# Recognition of a bacterial peptidase S24 LexA-like protein by a minibinder

The target is a bacterial peptidase S24 LexA-like protein.

Target sequence: MAKIFNYKRLKELMREKKIQQKHIMFYLAEKGVIYSDDGIKNWFRTDETQRRDPEMNTIKLLAEFFMVSIDELIIGSWAENIFPLRQIPIVGSASCGIPENNALQEANKYTYCNEQDWNEEVYAVIANGDSMAPTIEEGDEVMCDPRAEILDGDIVHYEINGECAIKTYKIDSKNKKILFIPINKSFKTKEFDENTNIRMVKVMDVRKSLKNNRKERLRALGFK

Starting binder sequence: MTLKELAKELLKEIEEMDEKGISLEEIAEYTAEKFRELLKEEEKEGINPVSDFAFEFELPDGKTPIGIIYDKEKGEIDPSIYERRNRR

Predicted complex (target, then binder):
């Protein structure tokens, strides 16, 4: 029977999350699935004739344990325009500060970003207020990457003097200023001297959950 | 049928619906309903429960993809629309 289990991906997950084989054995046993050490080691043999795939139920339990889609653990590619999503922490509203130290590890609410944009520092904030409307609306999930390079015109999550917001970042070289520009023109642009030390993180993506706007959508479609 | 197989079939339908001017919200809800149907069929056949899954479909221009997230504990499909801002 052709092998379908993506053991290389499982090995990557175990390394990334610092999970040992014994942790997997314990989890499976709690779910009524018993494997010996040698039974699990057979999943990782590089010689295909000696390798043994886990059963589909076991693969499902592994996906649950690692909090990933089962399709990550099955050999095969997604179609060109279909991408897996990966969990990232929601650290608070956009008015909350840029996360420091272990704040991301202490999050208890999560959302998802494209796997291609993921790294361990990516976080989300919940947009509040109307200053970036209609592009970013209240309740939208705003995905931020501290490792990404910020360029002129990027949308950023920034913090200065205890105040935090999302705005468009612009460099005004002629006047030696940096600008934080709201998309909603009812709000005022903030200016700072170009030498001001401001903490900024690039906004990569905005997720608009249809559950968040359900009542408005139903009303627009003619339902009450 | 697998999640990947359904997703591949839906991609063609999503592109056709978009070309016909059907809204992204309607396309996302239609897509979500198709995954709900798959999960219901698997449950009826006594197939083991599906774990969490999450993925997105990119439309040809890549600017406004449709996301599908399933949380097994809540038993809910959460459709969404993404707006790419500052892609790497």
């Amino acid at each position: 029977m052709a092998k379908i289990f993506n053991y290389k991906r499982l090995k990557e997950l175990m390394r990334e999350k610092k999970i040992q084989q014994k942790h997997i054995m314990f989890y499976l046993a709690e779910k009524g699935v018993i494997y010996s050490d040698d039974g699990i080691k057979n999943w990782f043999r590089t010689d295909e004739t000696q390798r043994r795939d886990p059963e589909m139920n076991t693969i499902k339990l592994l996906a649950e344990f690692f909090m990933v889609s089962i399709d990550e653990l099955i050999i095969g590619s997604w179609a060109e325009n279909i991408f897996p999503l990966r969990q990232i922490p929601i650290v608070g509203s956009a008015s909350c500060g840029i996360p420091e130290n272990n704040a991301l590890q202490e999050a208890n609410k999560y959302t998802y970003c494209n796997e291609q944009d993921w790294n361990e520092e990516v976080y989300a904030v919940i947009a509040n207020g109307d200053s970036m409307a209609p592009t970013i609306e209240e309740g939208d999930e705003v995905m931020c990457d501290p490792r990404a390079e910020i360029l002129d015109g990027d949308i950023v999550h920034y913090e200065i003097n205890g105040e935090c917001a999302i705005k468009t970042y612009k460099i005004d070289s002629k006047n030696k200023k940096i600008l934080f520009i709201p998309i909603n023109k009812s709000f005022k642009t903030k200016e700072f001297d170009e030498n001001t030390n401001i903490r900024m993180v690039k906004v990569m993506d905005v997720r608009k959950s249809l559950k968040n706007n359900r009542k408005e959508r139903l009303r627009a479609l003619g339902f009450k | 049928m697998t999640l990947k197989e359904l997703a591949k079939e839906l991609l063609k339908e999503i592109e056709e619906m978009d070309e016909k001017g059907i809204s992204l919200e309607e396309i996302a809800e239609y897509t979500a309903e198709k995954f709900r149907e798959l999960l219901k069929e698997e449950e009826k056949e006594g197939i083991n429960p599906v774990s969490d899954f999450a993925f997105e479909f990119e439309l040809p221009d890549g600017k406004t993809p449709i996301g599908i997230i399933y949380d097994k504990e809540k038993g809910e499909i959460d459709p969404s629309i993404y707006e790419r801002r500052n892609r790497r």

All structures and effects on binding described here are computed predictions, not laboratory measurements.

## A loop and the first helix

The starting binder is the template, which any better mutant replaces. The first mutation changes serine 51 to valine, and the prediction, in summary, is a neutral change. Neither side chain makes steady contact with the target from this loop, which may explain the indifference. Ser51 stays.

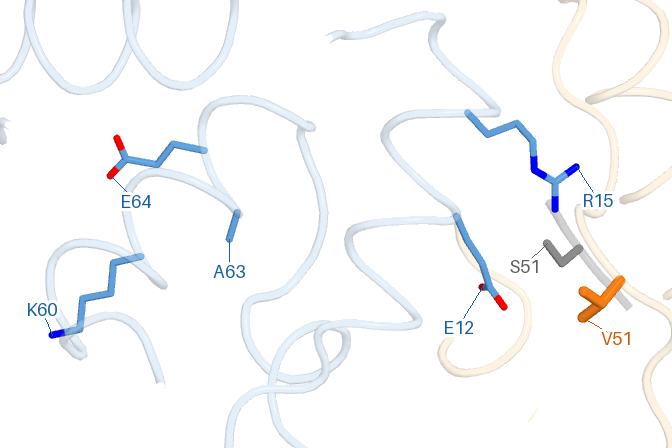
Serine 51 (gray, old) to valine (orange, new), with target residues in blue, including Lys60, Ala63 and Glu64. Only one of the repeated predictions is pictured each time, with dashes for its possible hydrogen bonds; a bond that most other predictions lack is treated as absent in the text.

For leucine 3 to lysine, in the first helix, the predicted binding outlook is neutral. Leucine only grazes target Ile70 and Asp71. Lysine could pair its charge with that aspartate, but it merely brushes it, and the template stands.

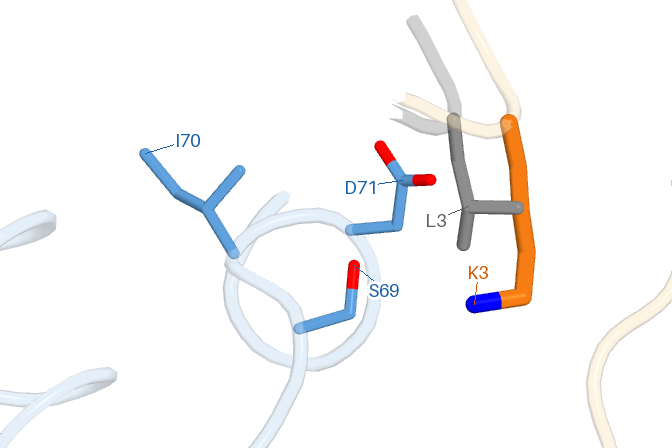
Leucine 3 to lysine, with target Ser69, Ile70 and Asp71.

## The first and second strands

Changing glutamate 58 to proline, in the first strand, gives a mutant predicted to perform worse than the template. Glu58 forms a backbone hydrogen bond with target Asn81 and rests against Asn81 and Phe83. Proline keeps only the packing with Asn81. It has no amide hydrogen to donate, which probably undoes the strand pairing here.

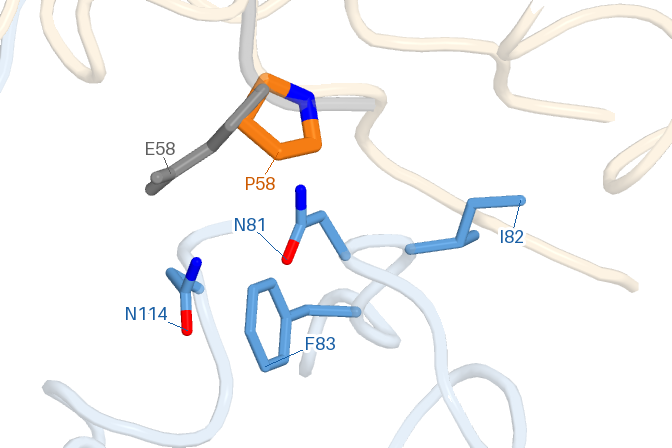
Glutamate 58 to proline, with target Asn81, Ile82, Phe83 and Asn114.

Alanine 54 to tyrosine, on the same strand, amounts to a large predicted setback. Ala54 pairs its backbone with target Leu85 and tucks its methyl group against Leu85 and Tyr112. The mutant cannot be placed reliably on the target, so its contacts are unknown, but the ring plausibly has no room.

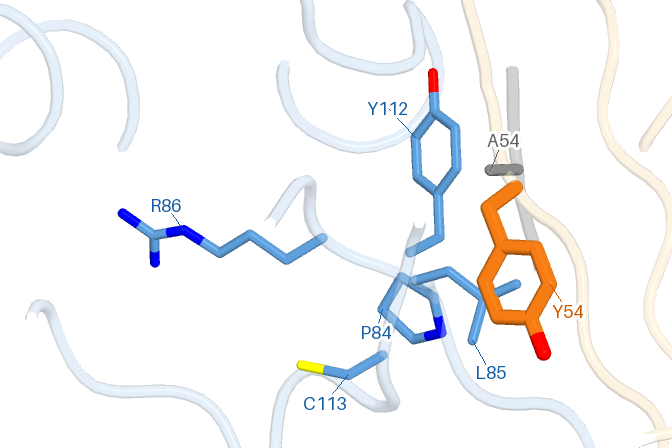
Alanine 54 to tyrosine, overlaid on the template's pose, with target Pro84, Leu85 and Tyr112.

With isoleucine 69 to tyrosine, in the second strand, the computed outlook is negative. Tyrosine preserves isoleucine's packing against target Tyr112 and adds a hydrogen bond to it. However, binder Tyr82 loses its contact with target Leu85 and its bond to the Tyr112 backbone, suggesting that the new bond comes at a neighbour's expense.

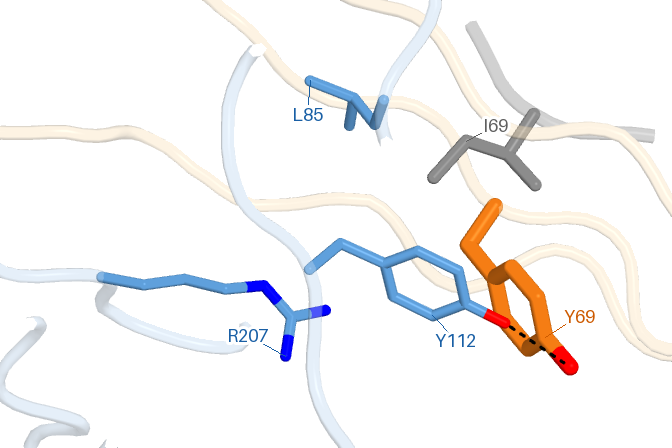
Isoleucine 69 to tyrosine, with target Leu85, Tyr112 and Arg207.

The alanine 54 to isoleucine mutant is expected to bind less well than the template. The pose shifts: residue 54 pairs with target Phe83 instead of Leu85, and binder Glu56 pairs with target Asn81. The strand has slipped by two residues. As with tyrosine, the likely cause is too much bulk for the original site.

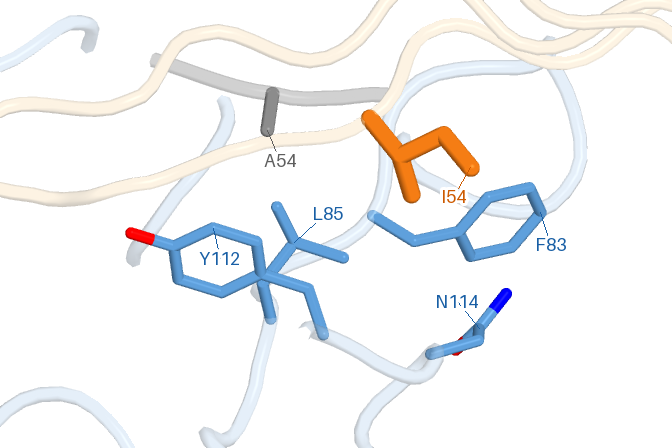
Alanine 54 to isoleucine, with target Phe83, Leu85 and Tyr112.

Glutamate 56 to leucine, in the first strand, comes out as a neutral change in the model. The backbone bond to target Phe83 survives, as does packing against Leu85 and Asn114. Leucine gives up the hydrogen bond to Asn114 and adds nonpolar contact with Phe83, apparently an even trade. The starting binder remains the template.

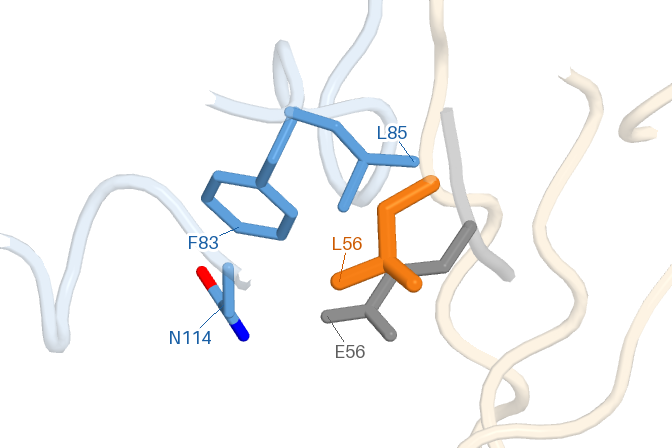
Glutamate 56 to leucine, with target Phe83, Leu85 and Asn114.

## The first helix and the strands that pair with the target

One mutant combines leucine 3 to isoleucine, lysine 4 to arginine and aspartate 78 to glutamate. Its predicted binding outlook is positive, and it becomes the template. In the first helix, Ile3 now leans on target Trp78, while Arg4 forms a salt bridge with target Asp71 and bonds to the backbones of Asp71 and Ile74 instead of Gly76. In the third strand, Glu78 keeps the salt bridge to target Arg207 but loses contact with Ser209 and Lys211. This comparison cannot credit any single mutation.

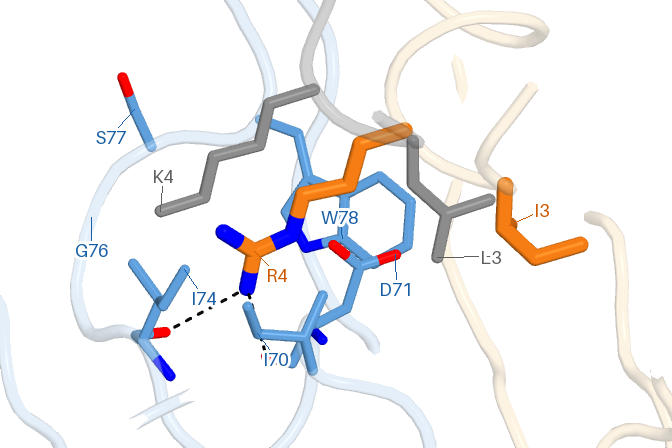
Lysine 4 to arginine and leucine 3 to isoleucine, with target Asp71, Ile74, Gly76 and Trp78.

On this background, glutamate 56 to leucine is predicted to perform worse than the template. Leucine again trades the bond to target Asn114 for contact with Phe83. As before, binder Tyr82 and Arg84 lose contacts with target Asp205, but now Arg85 does too, and nothing is gained elsewhere. That lack of compensation may explain the difference.

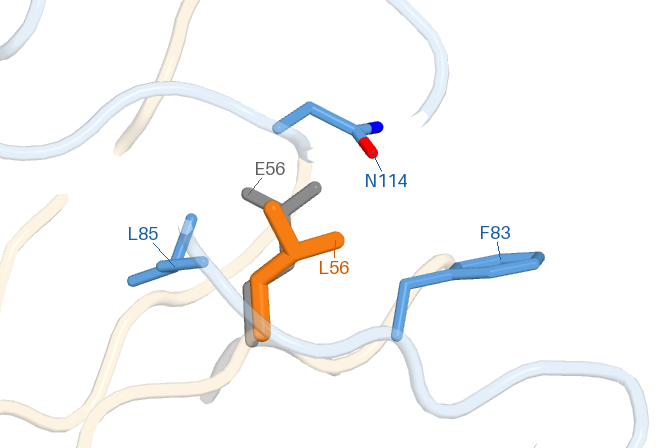
Glutamate 56 to leucine, shown with Phe83, Leu85 and Asn114 of the target.

For glutamate 83 to lysine, in the third strand, the computed verdict is a neutral change. Lysine retains the backbone bond to target Val206 and the contact with Lys208, and adds salt bridges to Glu137 and Asp140. Surface ion pairs often barely repay the cost of shedding water, which may apply here. Glu83 stays.

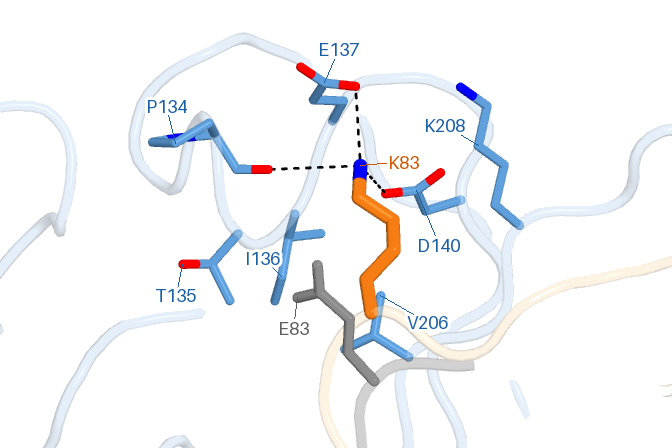
Glutamate 83 to lysine, with target Glu137, Asp140, Val206 and Lys208.

Tyrosine 82 to glutamate, glutamate 83 to methionine and arginine 85 to alanine together have a neutral predicted outlook and are not kept. Glu82 gives up the ring's contacts with target Leu85, Tyr112 and Met143, gaining a salt bridge to Arg207 but lying near the like charge of Asp205. Met83 and, in the following loop, Ala85 shed packing yet keep their backbone bonds to target Val206 and Met204, respectively. Backbone pairing may sustain this segment, although the individual effects could also cancel.

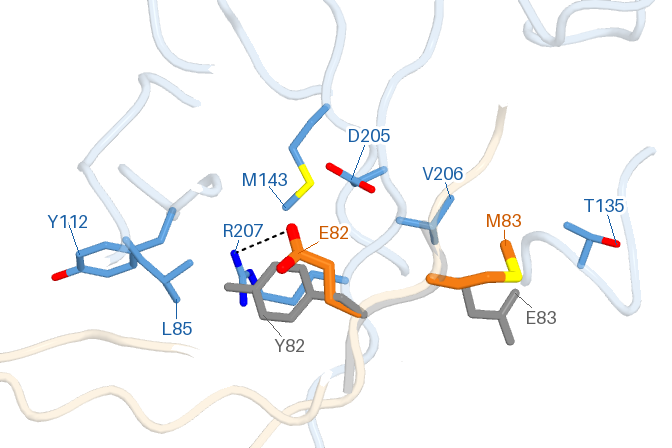
Tyrosine 82 to glutamate and glutamate 83 to methionine, with target Leu85, Met143, Asp205 and Arg207.

Returning arginine 4 to lysine gives a mutant predicted to outperform the template, and it is carried forward. The salt bridge to target Asp71 goes, but Lys4 bonds to that residue through its own backbone, regains the bond to the Gly76 backbone and still lies against Trp78. Arginine therefore seems to have been a passenger in the earlier gain, which probably comes from Ile3, Glu78 or both.

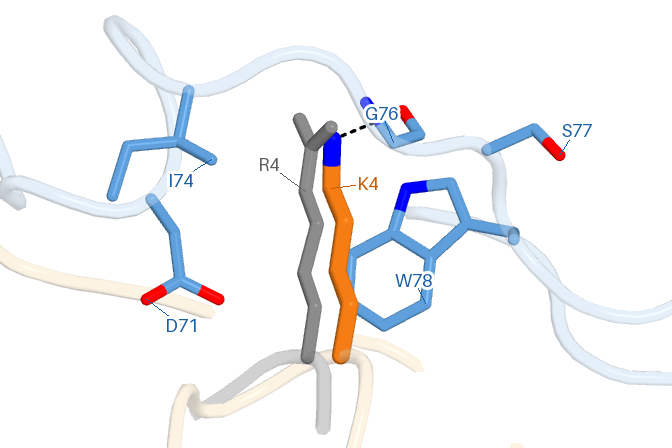
Arginine 4 to lysine, with target Asp71, Gly76 and Trp78.

Serine 80 to tryptophan, in the third strand, is a large setback in the model. Serine both touches target Arg207 and hydrogen-bonds to it, whereas tryptophan only touches it. Binder Ile69 also loses contact with target Leu85. The missing hydroxyl and the bulky ring may both contribute.

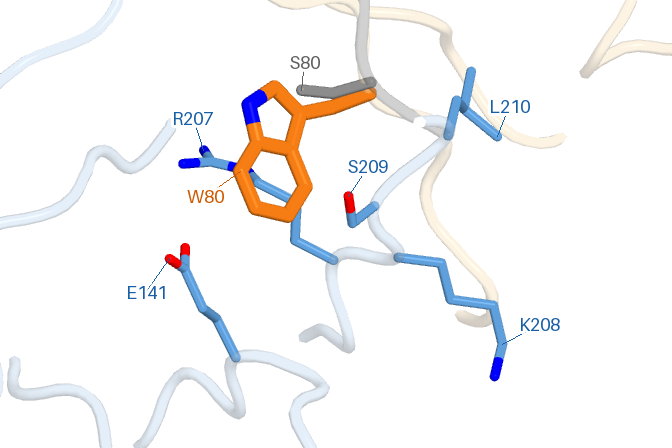
Serine 80 to tryptophan, with target Glu141, Arg207 and Ser209.

For isoleucine 3 to tyrosine, the expected binding outlook is negative. In the current template, Ile3 sits against target Asp71 and bonds to it through the backbone. Tyrosine only skims Asp71 and Trp78, so its ring may keep the start of the helix from settling against the aspartate.

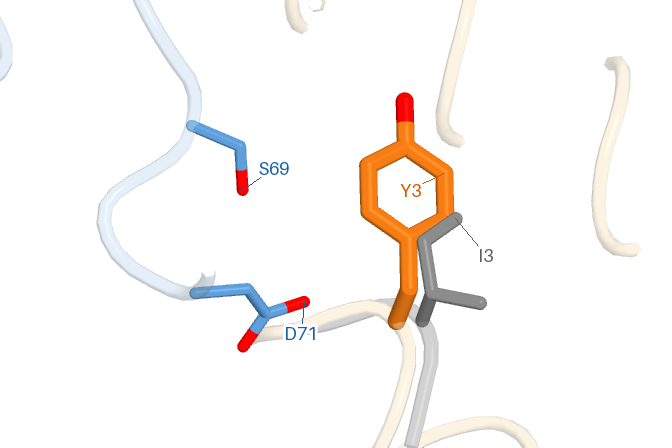
Isoleucine 3 to tyrosine, with target Ser69 and Asp71.

## The loops and the second strand

The arginine 85 to glutamate mutant is predicted to perform far worse than the template. Arg85 lies along target Val203, Met204 and Asp205 and pairs with the Met204 backbone. Glutamate moves to target Thr135 and Ile155, and both it and binder Asn86 lose their backbone bonds to Met204. Alanine preserves the pairing at position 85 in the earlier triple mutant, so repulsion from Asp205 is a likelier cause than the mere absence of arginine.

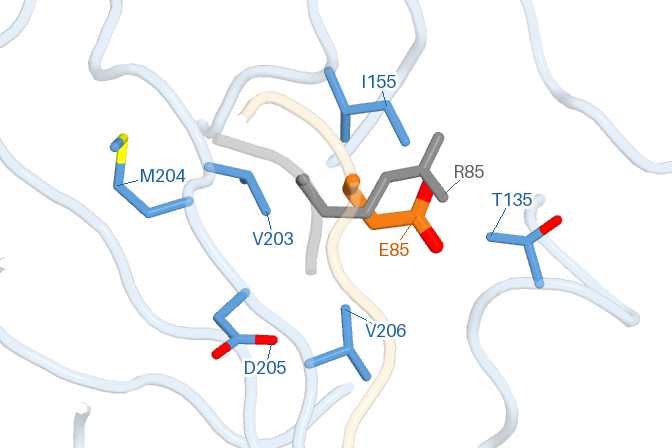
Arginine 85 to glutamate, with target Thr135, Ile155, Met204 and Asp205.

Proline 65 to glycine, in the second strand, is a predicted improvement and gives the new template. Neither residue steadily touches the target. Elsewhere, binder Glu58 gains hydrogen bonds to target Asn114 and Gln116, while binder Glu29 loses a salt bridge to target Arg214. A freer backbone may let the sheet adjust, but the contacts do not establish the cause.

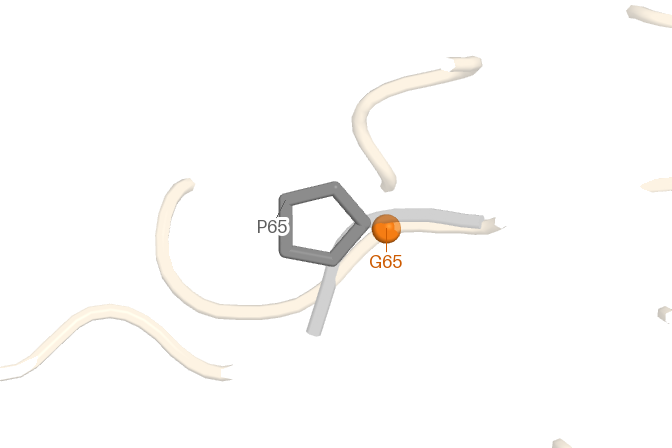
Proline 65 to glycine, with no target residue near enough to draw.

When serine 51 to valine is made on this template, the computed outlook is neutral. Ser51 now touches target Val68 and bonds to the Ser69 backbone, and valine loses both interactions. These loop contacts appear to contribute little, and the template is unchanged.

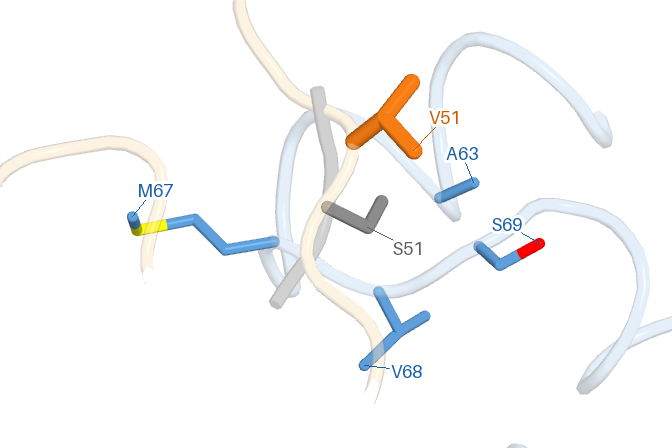
Serine 51 to valine, with target Met67, Val68 and Ser69.

## The interface as a whole

The best design carries leucine 3 to isoleucine, proline 65 to glycine and aspartate 78 to glutamate. It is predicted to bind far better than the starting binder, and its interface is modelled with confidence.

Final binder sequence: MTIKELAKELLKEIEEMDEKGISLEEIAEYTAEKFRELLKEEEKEGINPVSDFAFEFELPDGKTGIGIIYDKEKGEIEPSIYERRNRR

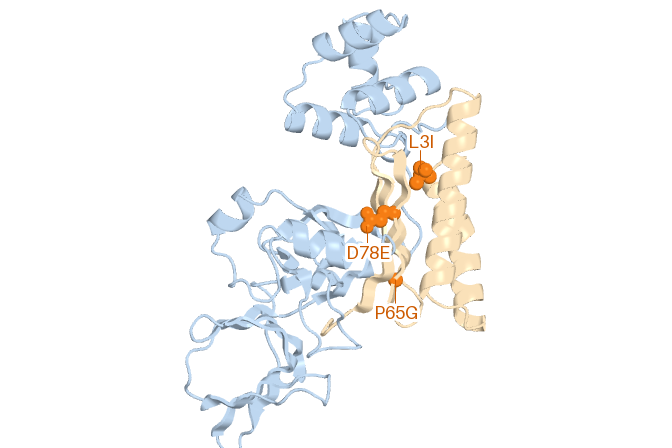
The final complex, with the target pale blue, the binder pale orange and side chains that differ from the start as orange spheres.

The predictions favor a binder that pairs its backbone with two target segments. Binder residues 54, 56 and 58 meet target Leu85, Phe83 and Asn81, while residues 79, 81, 83 and 85 meet target Leu210, Lys208, Val206 and Met204.

Along the first segment, they favor a small alanine at binder position 54, glutamates at 56 and 58 that can hydrogen-bond to target Asn114, and an aliphatic isoleucine nearby at 69. Along the second, the favored design surrounds target Arg207 with an acid at 78, a small polar serine at 80 and tyrosine at 82, though that tyrosine is replaceable in one combination. Arginine is preferred to glutamate at 85. In the first helix, Ile3 and Lys4 suit the target patch around Asp71 and Trp78. Away from direct contact, glycine is preferred to proline at 65.

The predictions argue against bulk at 54 or 80, tyrosine at 3 or 69, proline at 58 and negative charge at 85. Added salt bridges, as at 4 and 83, bring no predicted benefit on their own. Side chains that leave the backbone pairing undisturbed appear to matter more.